Designing a nanobody against a STAS domain protein

The target is a STAS domain-containing protein from Streptomycetaceae, and the sequence used may be just one domain of it. The binder is a nanobody of 126 residues.

Target sequence: MTAPAPVTGGLIHSVTRDPQARTTVVRLHGELDVLTASELIPSLLGLAGEGDHELVLDLSAVGFCDSSGANAFLQVNRRLAAGTRLLLRGVSRQPAKVLRLLGLHRTVPCEFAPPARP

Starting nanobody: QVQLQESGGGLVQAGGSLRLSCAASGSVSSIYEMGWYRQAPGKEREFVAGIDRDEFLAYADSVKGRFTISRDNAKNTVYLQMNSLKPEDTAVYYCAVALKYDDDYPFFDERAMDYWGQGTQVTVSS

The site spans the target's helical residues Arg93, Ala96, Lys97, Arg100, His105 and Arg106, strand residues including Cys110 to Phe112, and a proline-rich tail. The nanobody meets it mainly through its CDR2 and CDR3 loops. Numbering is sequential along each chain, rather than by an antibody scheme.

All structures and outcomes here are computational predictions, not assay results. Each variant is compared with the baseline, the best design up to that point, and every edit is to the nanobody.

What do F56M, Y101D and D103E do together? In CDR2, Phe56 rests against the target's Leu99, Arg100, His105, Cys110 and Phe112. In CDR3, Tyr101 hydrogen-bonds to Arg100, and Asp103 forms salt bridges with Arg93 and Lys97. The variant is predicted to strengthen binding and becomes the baseline. Met56 keeps contact with Arg100, His105 and Phe112, Asp101 pairs with Arg93, and Glu103 lies against Arg93 while pairing with Lys97. An extra acid plausibly suits this basic helix, though no edit is tested alone.

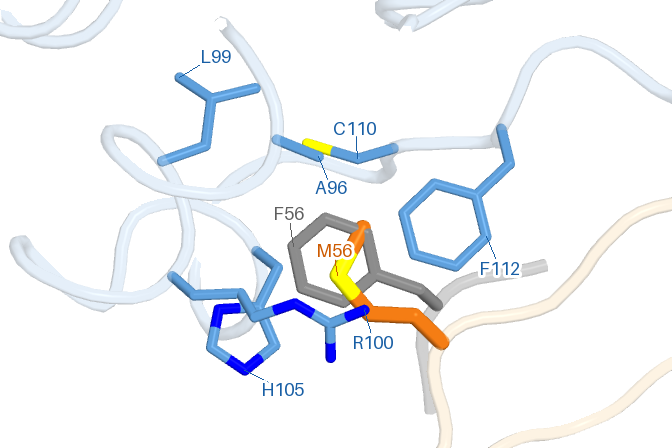
F56M near target Arg100, His105 and Phe112, with the old side chain gray, the new one orange and target residues blue. In every panel, a dashed line is a polar contact in that particular model; the text counts only contacts that most of the models share.

How does the baseline respond to L57I, A58G and Y105L? Leu57 makes a backbone-to-backbone hydrogen bond with target Phe112, Ala58 grazes that residue, and Tyr105 has a backbone hydrogen bond to Arg93. These edits are predicted to weaken binding and are dropped. No reliable pose emerges, so any reason is tentative, but isoleucine's branching near the main chain could disturb the backbone pairing.

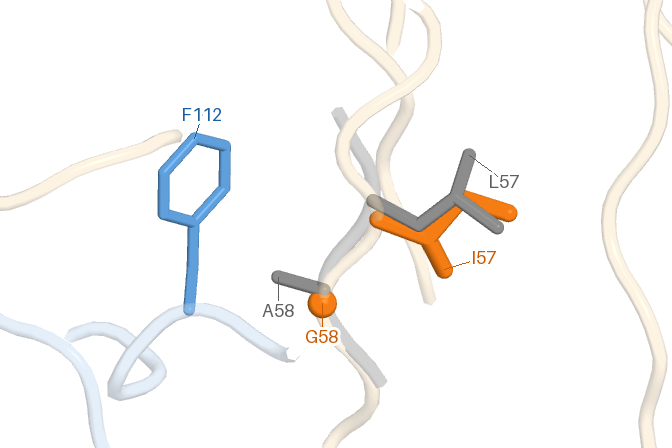
L57I and A58G beside target Phe112.

What follows from E103Q, F107K and D109M in CDR3? Glu103 pairs with the target's Lys97, Phe107 sits against Arg93, Ala96 and Phe112, and Asp109 only brushes Pro115. Binding is predicted to weaken greatly, and the baseline stands. The nanobody cannot be placed with confidence. Removing two acids and putting a lysine beside Arg93 probably suits this positive surface poorly.

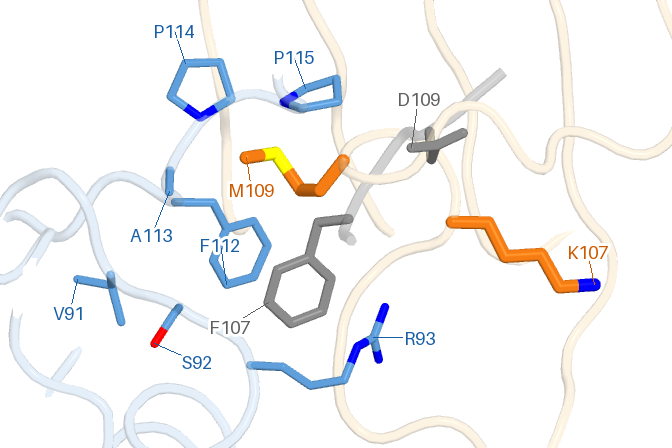
F107K and D109M, overlaid on the earlier design's pose, near target Arg93, Phe112 and Pro115.

What if A58G and Y105L come with D52F? Asp52 in CDR2 forms a salt bridge with target Arg100, while Ala58 and Tyr105 still meet Phe112 and Arg93. This combination is predicted to stabilize the complex, and all three edits carry forward. Phe52 gives up the salt bridge and settles against Phe112, while Gly58 and Leu105 keep their predecessors' contacts. Nanobody Leu57 and Tyr59 gain contact with Glu111, although Lys64 loses its salt bridge there. Aromatic packing may account for the gain, and the two shared edits cast suspicion on L57I in the earlier variant.

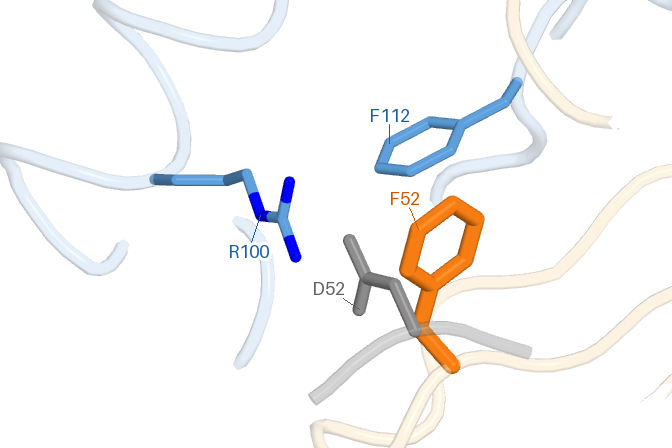
D52F beside target Arg100 and Phe112.

Where do D101A and F107Y lead? Asp101 pairs with the target's Arg93, and Phe107 nestles among Ser92, Arg93, Ala96 and Phe112. The pair is predicted to destabilize the complex severely and is discarded. With no dependable pose, the cause could be the missing charge, a hydroxyl added in a snug spot, or both.

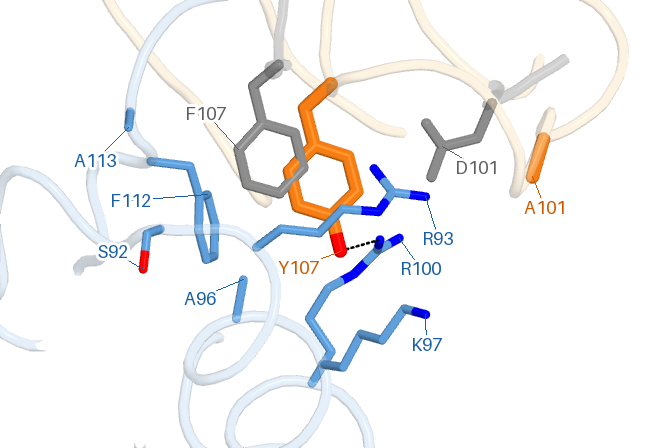
F107Y and D101A near target Arg93, Ala96 and Phe112.

What is the effect of Y32T, F52H and F107L? Tyr32 in CDR1 hydrogen-bonds to target Arg100, and Phe52 and Phe107 both touch Phe112. A large weakening of binding is predicted, so the baseline stays. The pose is uncertain. Threonine is probably too short to reach Arg100, and histidine and leucine offer Phe112 less nonpolar surface.

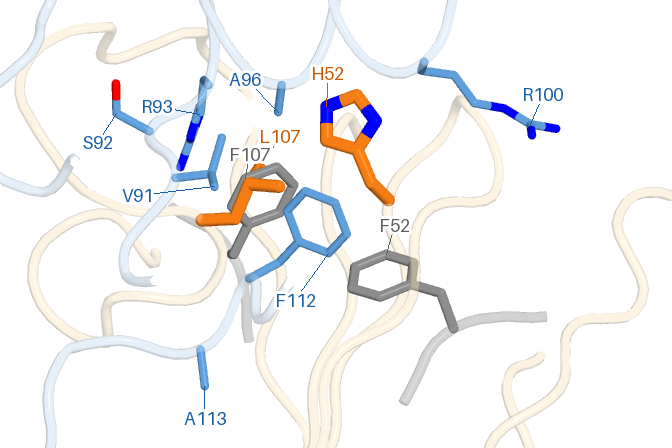
F107L and F52H near target Arg93, Arg100 and Phe112.

How do D54Y, F107N and F108S fare? Asp54 in CDR2 forms a salt bridge with target Arg100, Phe107 lies between the helix and Phe112, and neighboring Phe108 covers Phe112 and Pro115. They are predicted to weaken binding sharply and are not kept. No trustworthy pose results, perhaps because an acid is lost just as two rings give way to small polar groups.

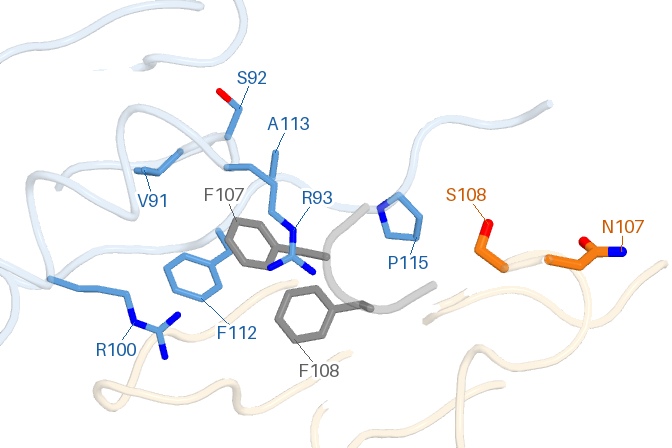
F107N and F108S, superimposed on the earlier design's pose, near target Arg93, Phe112 and Pro115.

What happens with F52D, L105K and F107Y? Phe52 and Phe107 share the target's Phe112, and Leu105 bonds to Arg93 through the backbone. The variant is predicted to destabilize the complex and is set aside. Asp52 regains its salt bridge with Arg100 and still touches Phe112, and Lys105 retains the backbone bond. Tyr107 loses Ser92 but hydrogen-bonds to Arg100, while nanobody Tyr32 loses its own bond to that arginine. The new polar contacts apparently fail to compensate, and a lysine near Arg93 may add repulsion.

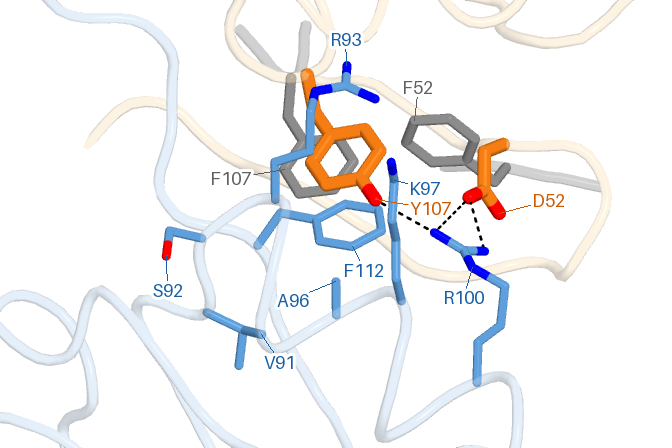
F107Y and F52D among target Arg93, Arg100 and Phe112.

What comes of Y32R, F107Y and F108I? Tyr32 bonds to target Arg100, while the two phenylalanines span the surface from Ser92 to Pro115. The complex is predicted to be strongly destabilized, leaving the baseline unchanged. No clear pose is found. Arg32 would bring like charge toward Arg100, and altering both CDR3 rings may loosen the packing.

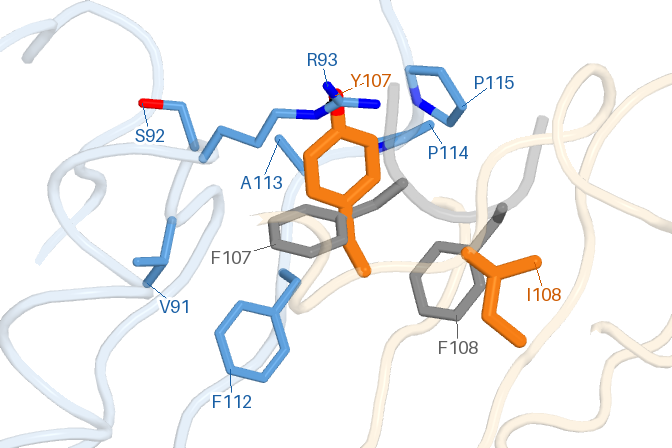
F107Y and F108I near target Arg93, Phe112 and Pro115.

And if Y32R is joined by D102T and F107I? Besides Tyr32's bond to target Arg100, this involves Asp102's backbone hydrogen bond to Arg93 and Phe107's packing on the helix and Phe112. Binding is predicted to be much weaker, and the edits are rejected. The placement is again unreliable. Added positive charge and a missing ring are plausible causes, but they cannot be separated.

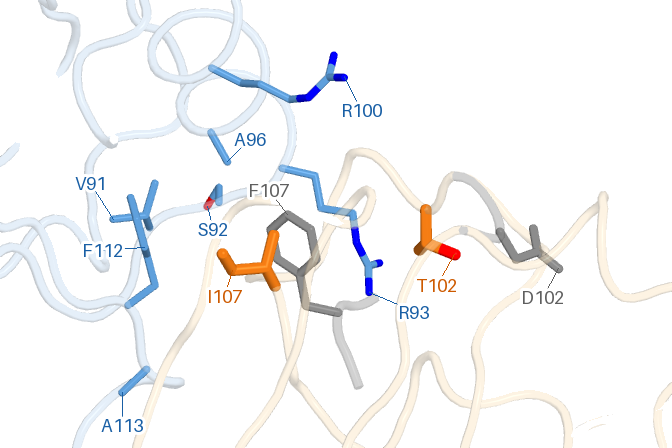
F107I and D102T near target Arg93, Ala96 and Phe112.

What do Y32Q and D54E change? Both original residues hold the target's Arg100, Tyr32 by a hydrogen bond and Asp54 by a salt bridge. The edits are predicted to destabilize the complex greatly and go no further. There is no convincing pose to inspect. Since glutamine can still hydrogen-bond and glutamate keeps the charge, shape or reach seems to matter at one or both positions.

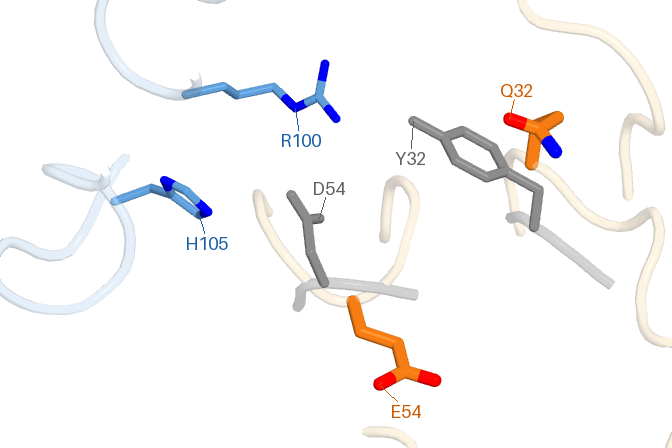
D54E and Y32Q beside target Arg100 and His105.

How do E103D, F107I and F108W affect the complex? Glu103 pairs with target Lys97, Phe107 contacts Ser92, Arg93, Ala96 and Phe112, and Phe108 contacts Phe112 and Pro115. Weaker binding is predicted, and the baseline holds. Asp103 and Trp108 preserve those contacts, but Ile107 reaches only Ser92 and Arg93. Nanobody Phe52 shifts from Phe112 to Lys97, and Tyr32 and Asp54 release Arg100. These losses probably outweigh new bonds from nanobody Glu33 to Arg93 and from Arg53 to Arg100.

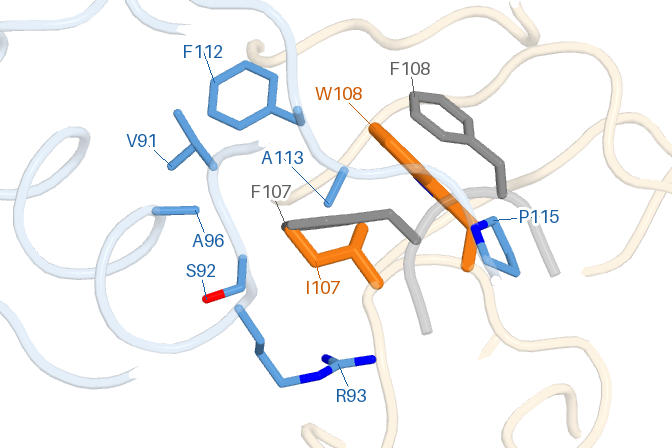
F107I and F108W near target Arg93, Phe112 and Pro115.

What results from E33S and D102Q? Glu33 in CDR1 has no lasting contact with the target, and Asp102 makes a backbone hydrogen bond to Arg93. This pair is predicted to strengthen binding greatly and gives the new baseline. Ser33 likewise makes no steady contact, and Gln102 keeps the backbone bond, so their own contacts do not explain the gain. Elsewhere, nanobody Glu44 reaches Pro118, Phe47 reaches Phe112 and Phe52 reaches Arg100, while Leu57 leaves Glu111 and Phe108 leaves Pro115. Removing two acids may let the loops settle differently.

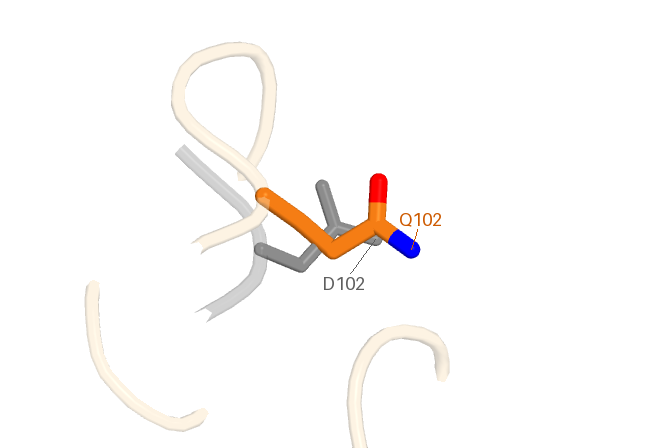
D102Q, with no target residue near enough to be drawn.

What about E55Y, M56K and G58T in CDR2? Glu55 skims the target's Arg106, and Gly58 skims Glu111 and Phe112. Met56 is now surrounded by Val91, Ala96, Arg100, His105, Cys110 and Phe112. The variant is predicted to weaken binding severely and is abandoned. Its pose is unresolved, but burying a lysine in a largely nonpolar pocket beside Arg100 is a likely cost.

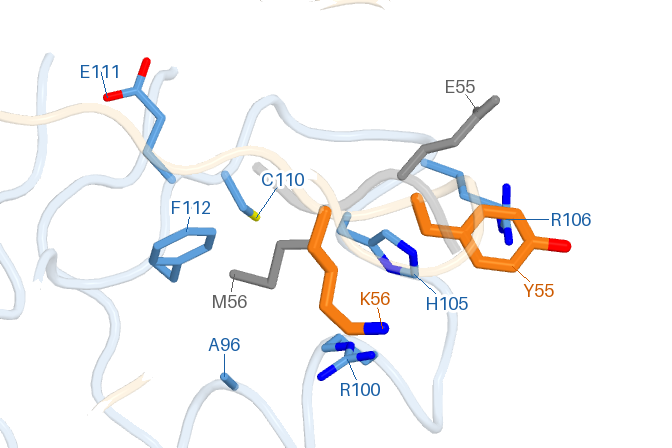
M56K and E55Y, laid over the earlier design's pose, near target Arg100, Arg106 and Phe112.

What do F52P and F108L bring? Phe52 lies against target Arg100 and Phe112, and Phe108 against Phe112. A large destabilization of the complex is predicted, so neither is adopted. Pro52 and Leu108 both still touch Phe112, but Arg100 loses its packing with nanobody positions 52 and 56 and its bond to Tyr32, gaining only packing from Asp54. Proline may distort CDR2, and both replacements offer less surface.

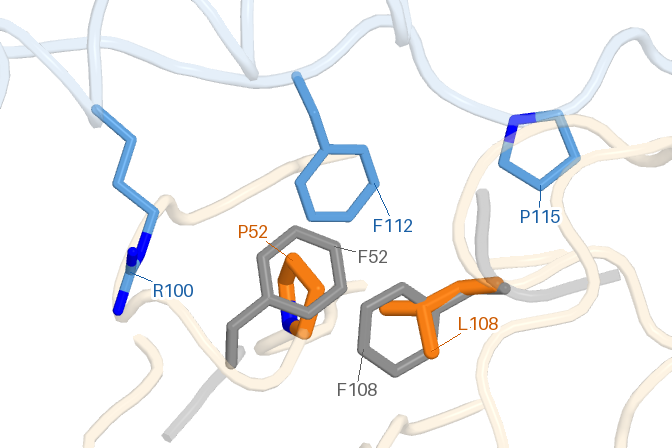
F52P and F108L near target Arg100, Phe112 and Pro115.

The best design overall carries E33S, D52F, F56M, A58G, Y101D, D102Q, D103E and Y105L. It is predicted to bind far more strongly than the start, with a confidently modelled interface.

Final nanobody: QVQLQESGGGLVQAGGSLRLSCAASGSVSSIYSMGWYRQAPGKEREFVAGIFRDEMLGYADSVKGRFTISRDNAKNTVYLQMNSLKPEDTAVYYCAVALKDQEDLPFFDERAMDYWGQGTQVTVSS

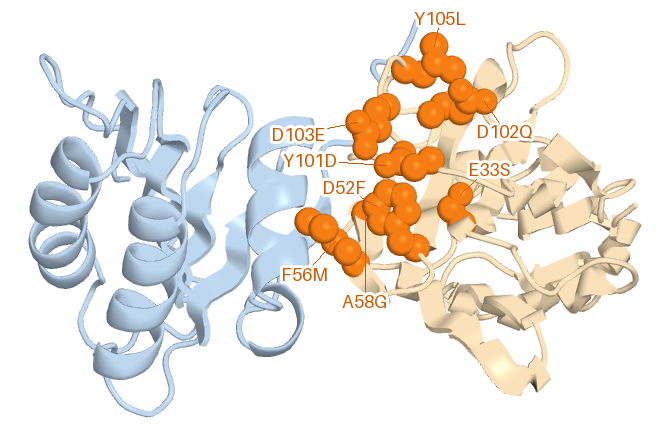
The final complex, with the target pale blue, the nanobody pale orange and side chains that differ from the start as orange spheres.

The predictions favor a nonpolar core around the target's Phe112, made from nanobody Phe47, Phe52, Phe107 and Phe108, with flexible Met56 in the adjoining pocket and Leu57 pairing backbone to backbone. Around that core they favor well-placed polar partners: Tyr32 and Asp54 for target Arg100, Asp101 for Arg93, and framework Glu46 for Arg117. More acid is not always preferred, since the best design has neutral residues at 33, 52 and 102.

They disfavor adding positive charge near the basic helix and trading the core rings for smaller or polar side chains. Every variant that replaces Phe107 or Tyr32 is predicted to bind more weakly. Those edits always come with others, so the case for keeping both rests on a repeated pattern rather than an isolated test.